# Designing a minibinder against a bacterial BrnT family toxin

Target, a BrnT family toxin: MDVYFILNGVTFVWNDEKARINPQNYNGVTFQQATEAFFDPFLVVVDASRNGEARDAVIGLDKRWNLLYVVYIEREKDIIRLISARKATRKEREYYES

Starting binder: MRSFEELMKEAKEQLEKYNREGSKRARAKFVLALVLAMVLHPEKAEEVYEYIKGQVVDKDIIRKIKLIYIVVKRMDEFRKELQ

The two are predicted to dock like this:
Amino acid sequence: MDVYFILNGVTFVWNDEKARINPQNYNGVTFQQATEAFFDPFLVVVDASRNGEARDAVIGLDKRWNLLYVVYIEREKDIIRLISARKATRKEREYYES
Amino acid sequence: MRSFEELMKEAKEQLEKYNREGSKRARAKFVLALVLAMVLHPEKAEEVYEYIKGQVVDKDIIRKIKLIYIVVKRMDEFRKELQ
Repeated sequence: MDVYFILNGVTFVWNDEKARINPQNYNGVTFQQATEAFFDPFLVVVDASRNGEARDAVIGLDKRWNLLYVVYIEREKDIIRLISARKATRKEREYYES
Repeated sequence: MRSFEELMKEAKEQLEKYNREGSKRARAKFVLALVLAMVLHPEKAEEVYEYIKGQVVDKDIIRKIKLIYIVVKRMDEFRKELQ
């Protein structure tokens, strides 16, 4: 089931099961927390495609200054679908800071 | 406040430098100028996105500018709805 979440006028959508599982797999990182990274003016976007599926990822700071890696897909009407979220690795932090 | 025209001029100059020299600093200044143009002048953010779509640049730059355009546009629309 899709969950719609609006922050600062931007519409996000995610699967409720994936959102429930994500913090279990990724040290408590929630999809609600992950939406905050999209408002980091210094965010970086990288290709996150795998196995023929076109995906992007944001590397950006949440409101508590944790650097996140957030896989998303752009949908019609400027909706952002979240797929997964976790803290950035050291290498990803290096890309963000370079 | 830097004007939209000043920021776009800076961006175009830095892109030319990047294309000529491959400078990481020119690339960073190019991207920053476009981001600032959208953030400081949200009513013209679409113009920035249309500009970048016409350029031969790294795909990650296009991805970044597109995402920031979406966010800035929606934030600007949201602000106007509160007035």

All structures and binding changes described here are a computational model's predictions, not experimental observations.

## Step 1: R to Q at position 74

Changing R to Q at position 74, in the binder's fourth helix, was a predicted gain for binding. The arginine had only rested against target V10. Glutamine kept that contact, added packing against target D78, and hydrogen-bonded to the backbone of target T11 and D78. Its amide can both donate and accept hydrogen bonds, which probably suited the exposed backbone here. This design became the running best.

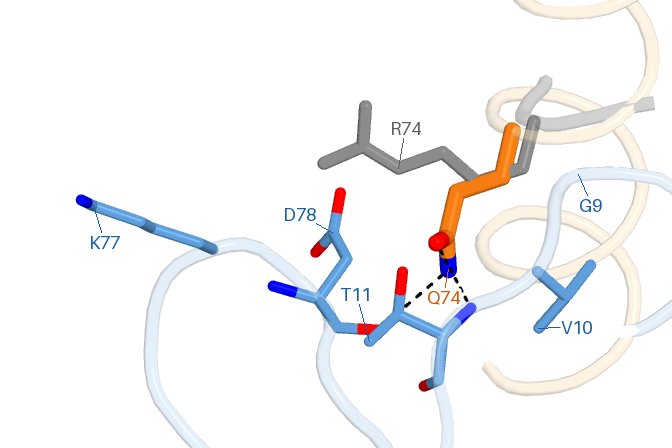
R to Q at position 74 near target V10, T11 and D78, with the old side chain gray, the new one orange and target residues blue. Here and below, any dashes link polar atoms that lie close in one sampled model; a bond that most other predictions lack is treated as absent in the text.

## Step 2: L to A at position 67, F to R at position 78

The mutant with L to A at position 67 and F to R at position 78 was expected to bind far less avidly than the running best. Binder L67 had filled a hydrophobic patch made of target F38, L43, V45, V58 and Y72, whereas alanine only grazed L43, V45 and Y72. Farther along helix 4, the phenylalanine had lain against target N8 and G9, and arginine kept only G9.

Binder I70 picked up target I80, while binder K64 lost its packing on target L43. The emptied patch was a plausible cause of the drop, but the two changes were not separated. Both were discarded.

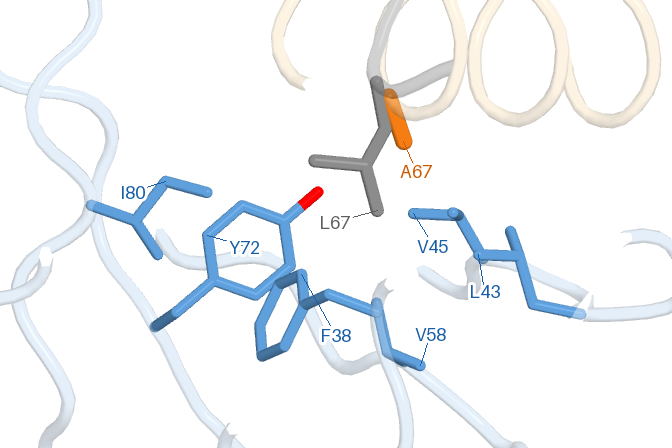
L to A at position 67, with target F38, L43, V45, V58 and Y72.

## Step 3: D to A at position 60, L to F at position 67

According to the prediction, D to A at position 60 together with L to F at position 67 made the binder much worse at holding the target. The model could not place this variant reliably, so there were no new contacts to read. Alanine could not have replaced the side-chain hydrogen bond between binder D60 and target Y95, and a rigid ring may have crowded the patch that leucine fitted. Either change could have been responsible, and neither was kept.

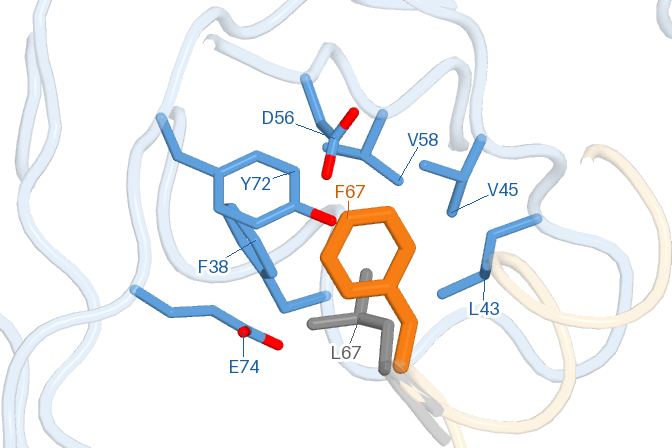
L to F at position 67, laid onto the earlier design's pose, with target F38, L43, V45, V58 and Y72.

## Step 4: R to Y at position 63, K to R at position 64

With R to Y at position 63 and K to R at position 64, the predicted interface was far poorer than that of the running best, and no trustworthy binding mode emerged. Binder R63 had packed against target V45 and D47 and formed a salt bridge with target D56, which uncharged tyrosine could not reproduce. Binder K64 had touched target L43 and hydrogen-bonded to its backbone, and arginine's larger tip may have fitted badly there. The blame could not be divided, and the pair was dropped.

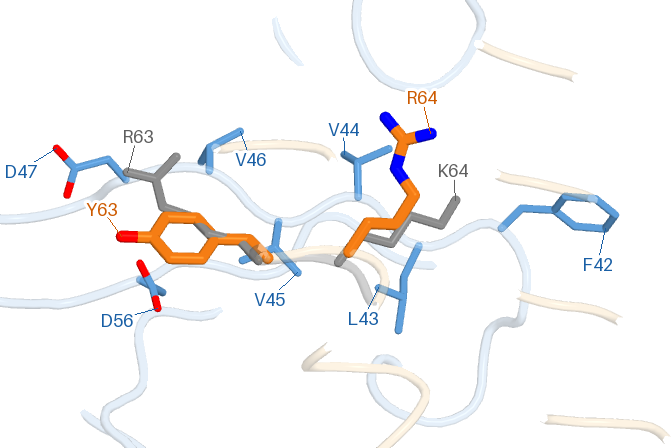
R to Y at position 63 and K to R at position 64, laid onto the earlier design's pose, with target L43, V45, D47 and D56.

## Step 5: F to Y at position 78

Changing F to Y at position 78 was roughly neutral for predicted binding. Both rings lay against the target loop at N8 and G9. Glycine leaves its backbone open to a flat ring, and the added hydroxyl found no new partner. The running best kept phenylalanine.

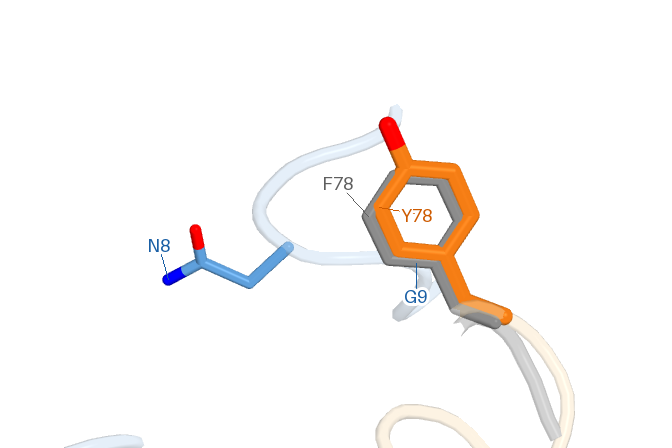
F to Y at position 78, with target N8 and G9.

## Step 6: I to M at position 65

The mutant with I to M at position 65 was expected to bind about as well as the running best. Although this position lay in helix 4, neither side chain made lasting contact with the target. Nearby, binder R63 gained packing on target V46 and binder K64 lost packing on target L43, with no clear net effect. The change was not retained.

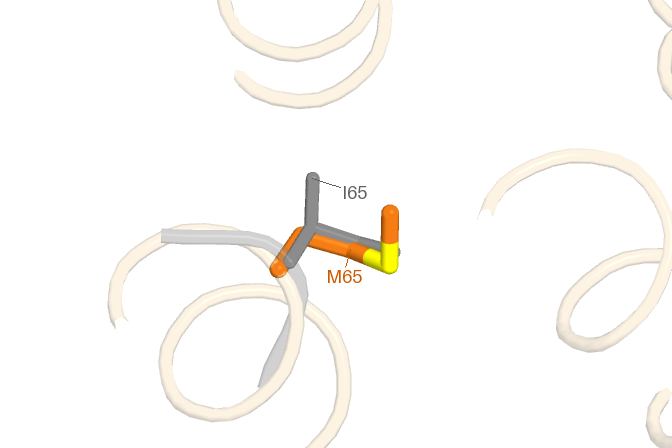
I to M at position 65, with no target residue close enough to be drawn.

## Step 7: I to G at position 70

In the prediction, I to G at position 70 left the binder worse at holding the target. Isoleucine had packed against target E74 and D78, whose side chains offer carbon surface as well as charge. Glycine only brushed D78. Binder L67 also lost target V58, and binder I68 lost target L43. Removing the side chain probably cost packing, and glycine may also have loosened the helix. Isoleucine stayed.

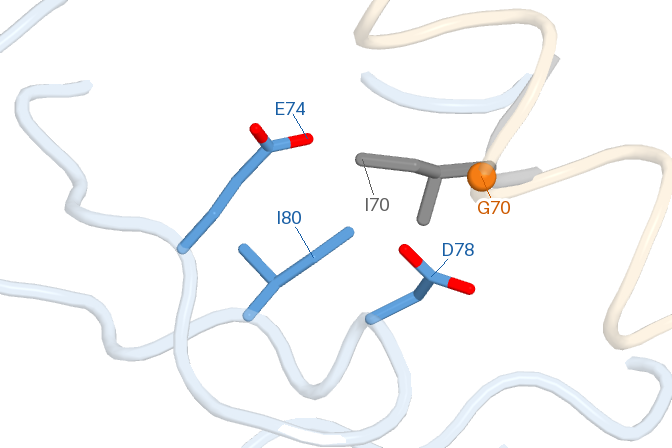
I to G at position 70, with target E74, D78 and I80.

## Step 8: K to F at position 64

The computed interface for K to F at position 64 was far worse than that of the running best. Lysine had reached the backbone of target L43 and packed against that residue, but with phenylalanine the model found no dependable arrangement of the complex. The ring could not make that hydrogen bond and may have been too bulky so close to the target loop. The change was set aside.

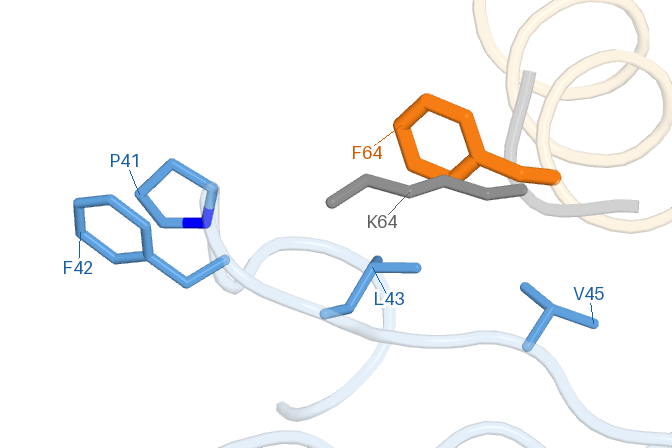
K to F at position 64, with target P41, F42, L43 and V45.

## Step 9: K to A at position 64

Changing K to A at position 64 was a gain for predicted binding. Alanine gave up lysine's hydrogen bond to the backbone of target L43 and made only light contact with target L43, V44 and V45. The bond was therefore dispensable, which pointed to bulk as phenylalanine's likelier problem. A small, helix-favoring residue may have let helix 4 sit more comfortably against the target, a reading also consistent with the poor result of the arginine-containing pair. This design became the running best.

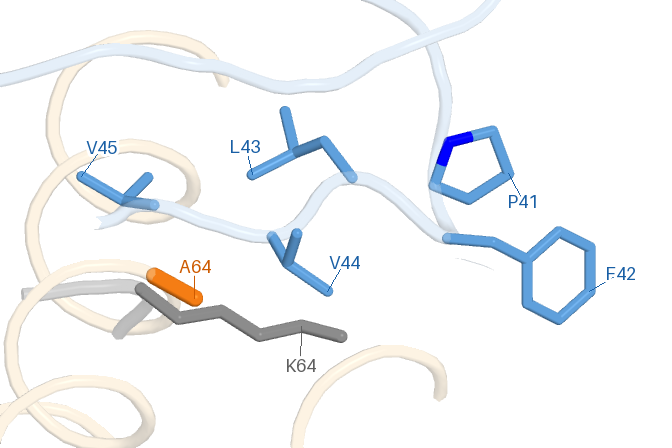
K to A at position 64, with target L43, V44 and V45.

## Step 10: L to M at position 36, F to Y at position 78

The mutant with L to M at position 36 and F to Y at position 78 was predicted to bind more avidly than the running best. Position 36, in helix 2, had no stable target contact before or after, and tyrosine lay on target N8 and G9 just as phenylalanine had. The contacts did not explain the gain. Tyrosine alone had been neutral in step 5, but in a binder that still carried K64, and methionine was not tested alone, so neither could claim the credit. Both were carried forward in the new running best.

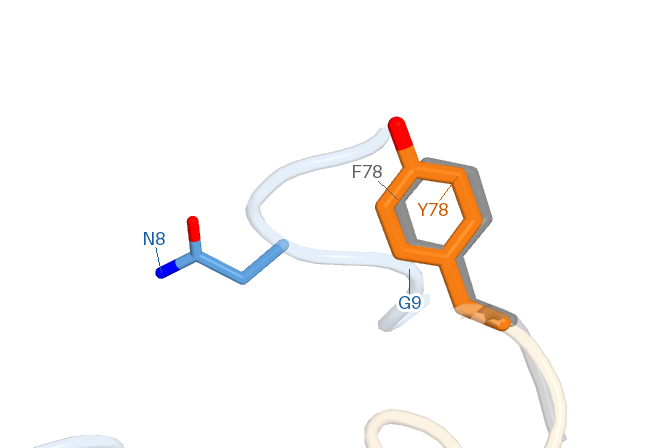
F to Y at position 78, with target N8 and G9.

## Step 11: I to L at position 70

According to the model, I to L at position 70 weakened the binder's hold on the target. Leucine packed against the same target residues, E74 and D78, so the contacts alone gave no reason for the loss. The two side chains are equal in size, but isoleucine branches closer to the backbone. Taken with the glycine result, this suggested that the site needed both bulk and a particular shape. Leucine was not adopted.

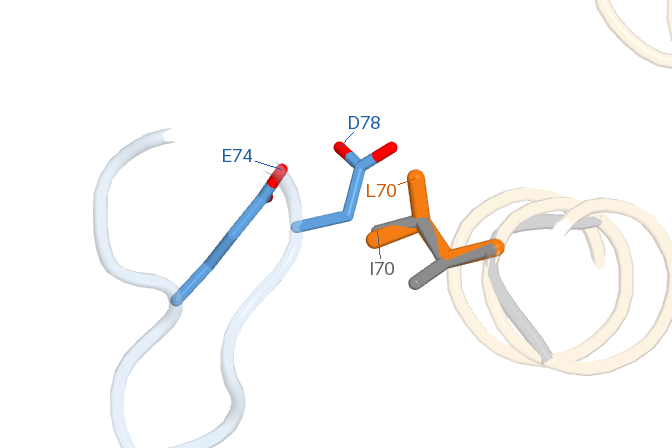
I to L at position 70, with target E74 and D78.

## Step 12: D to P at position 60

For D to P at position 60, the modelled interface was worse than that of the running best. Aspartate had packed against target V46 and hydrogen-bonded to target Y95, while proline merely skimmed target V45 and Y95. Binder R63 also lost its packing on target V46 and D47. Like alanine in step 3, proline had no side-chain group to accept the tyrosine's hydrogen bond, and its ring may have shifted this end of helix 4. Aspartate remained.

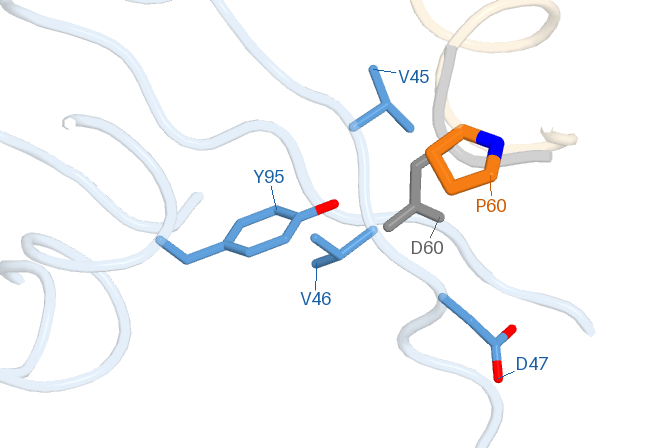
D to P at position 60, with target V45, V46, D47 and Y95.

## Step 13: V to F at position 71

Changing V to F at position 71 was a large predicted loss for binding. Valine, one helical turn from binder L67, had packed against target F39. The phenylalanine variant could not be positioned on the target with any certainty. A hydrophobic neighbor evidently did not guarantee room for a ring, and overcrowding was the likely explanation. The running best kept valine.

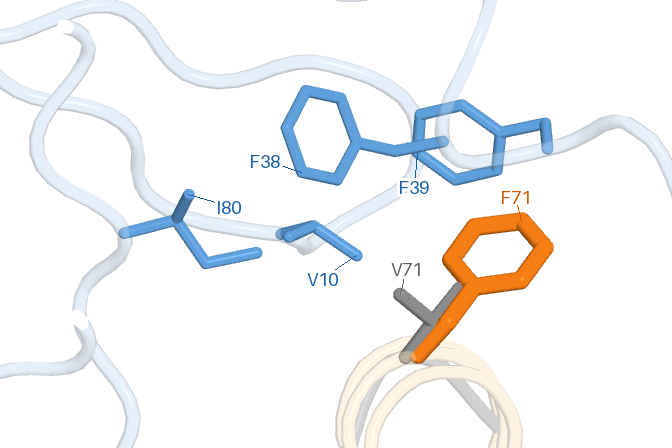
V to F at position 71, laid onto the earlier design's pose, with target V10, F38, F39 and I80.

## Step 14: K to I at position 17

The mutant with K to I at position 17 was expected to bind much as the running best did. Neither residue at this site in helix 1 consistently touched the target, which probably explained why exchanging a charge for a hydrophobic group mattered so little. The change was not kept.

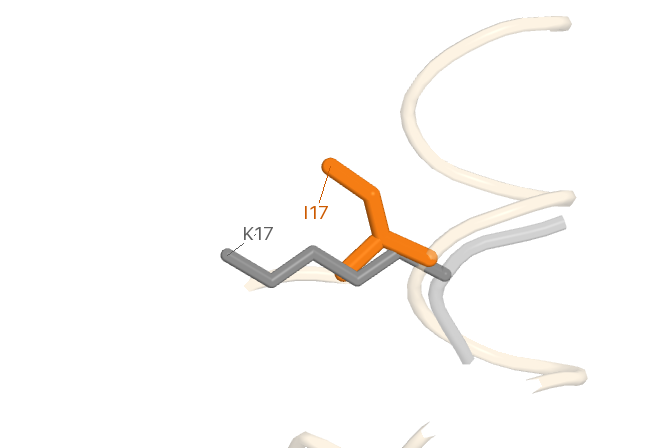
K to I at position 17, with no target residue close enough to be drawn.

## Step 15: A to P at position 45

By the prediction, A to P at position 45 made the binder no better or worse at holding the target. This site in helix 3 stayed out of steady contact, although contacts shifted elsewhere. Binder K24 and A28 gained packing on target F42, and binder R27 hydrogen-bonded to its backbone. Meanwhile binder V35 lost target P41, and binder M75 lost target N8. These gains and losses may have offset each other. Alanine stayed.

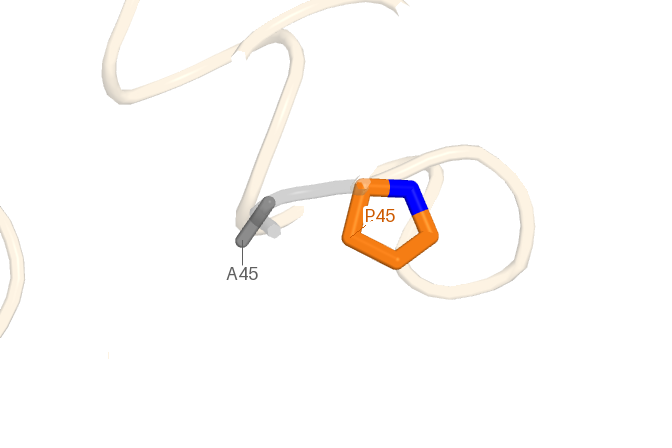
A to P at position 45, with the old binder laid onto the new pose and no target residue close enough to be drawn.

## Step 16: V to T at position 35

The predicted interface for V to T at position 35 was about equal to that of the running best. Both residues packed against target P41 from helix 2. Threonine has nearly the shape of valine, and this contact apparently tolerated a hydroxyl in place of a methyl group. The running best was unchanged.

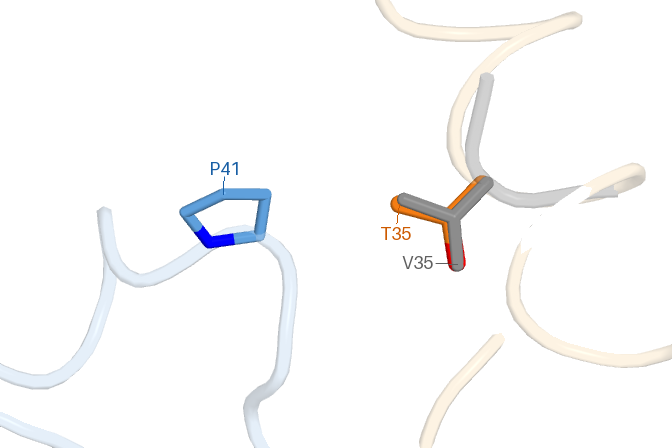
V to T at position 35, with target P41.

## Step 17: A to P at position 45, I to L at position 70

Combining A to P at position 45 with I to L at position 70 was a predicted loss for binding. Proline again made no lasting target contact. Leucine kept target E74 and D78 and also reached target I80, yet the extra contact did not rescue it. Since proline alone had been neutral and leucine alone unfavorable, leucine was the likelier cause. Neither change was carried forward.

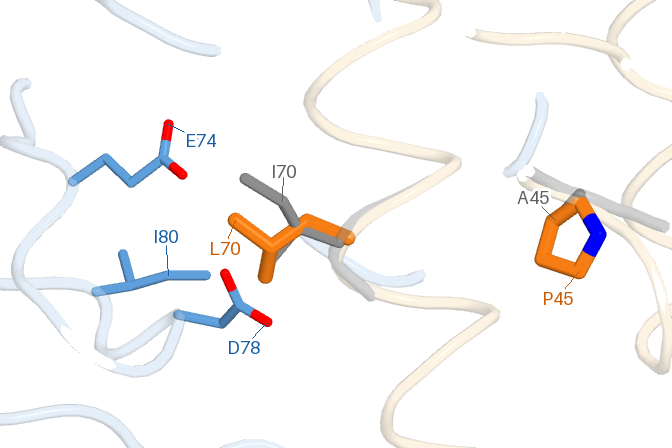
I to L at position 70 and A to P at position 45, with target E74, D78 and I80.

## The best design

The overall best came from step 10: MRSFEELMKEAKEQLEKYNREGSKRARAKFVLALVMAMVLHPEKAEEVYEYIKGQVVDKDIIRAIKLIYIVVKQMDEYRKELQ

It carried L to M at position 36, K to A at position 64, R to Q at position 74 and F to Y at position 78. Its predicted binding was far better than that of the starting binder, and its interface was modelled with confidence.

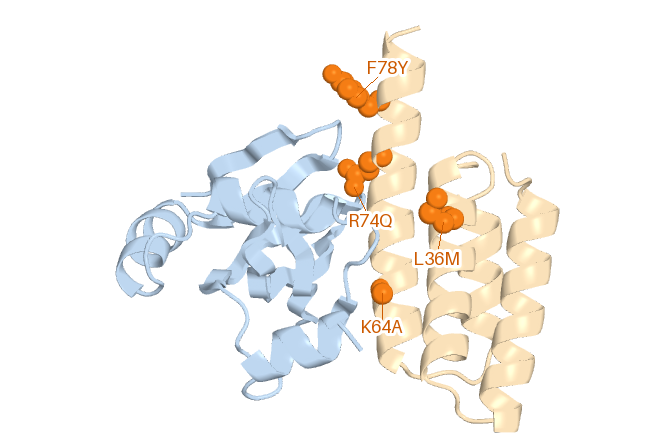
The whole final complex, with the target pale blue, the binder pale orange and the side chains that differ from the start as orange spheres.

## What this target wants from a binder

The predictions favored an interface carried by helix 4, with closely fitted hydrophobic residues at its center. Binder L67 covered target F38, L43, V45, V58 and Y72, although both its replacements were tested only alongside other changes. A compact valine suited position 71 against target F39, isoleucine suited position 70 against target E74 and D78, and a small alanine suited position 64 beside target V45. Binder I68 and M75 extended the packing to target L43 and F39, respectively.

Around this center, the favored design had polar partners for the target's polar groups. Binder D60 hydrogen-bonded to target Y95, and binder Q74 to the backbone of target T11 and D78. Binder R63, K66 and K73 formed salt bridges with target D56, E74 and D78, respectively, though none was changed alone. Either phenylalanine or tyrosine at position 78 could cover target N8 and G9. Helix 2 added contacts from binder L32 to target F42 and from position 35, as valine or threonine, to target P41.

The predictions argued against phenylalanine at positions 64 and 71, glycine or leucine at position 70, and proline at position 60. They favored side chains that fitted the available space, even when that meant giving up a contact.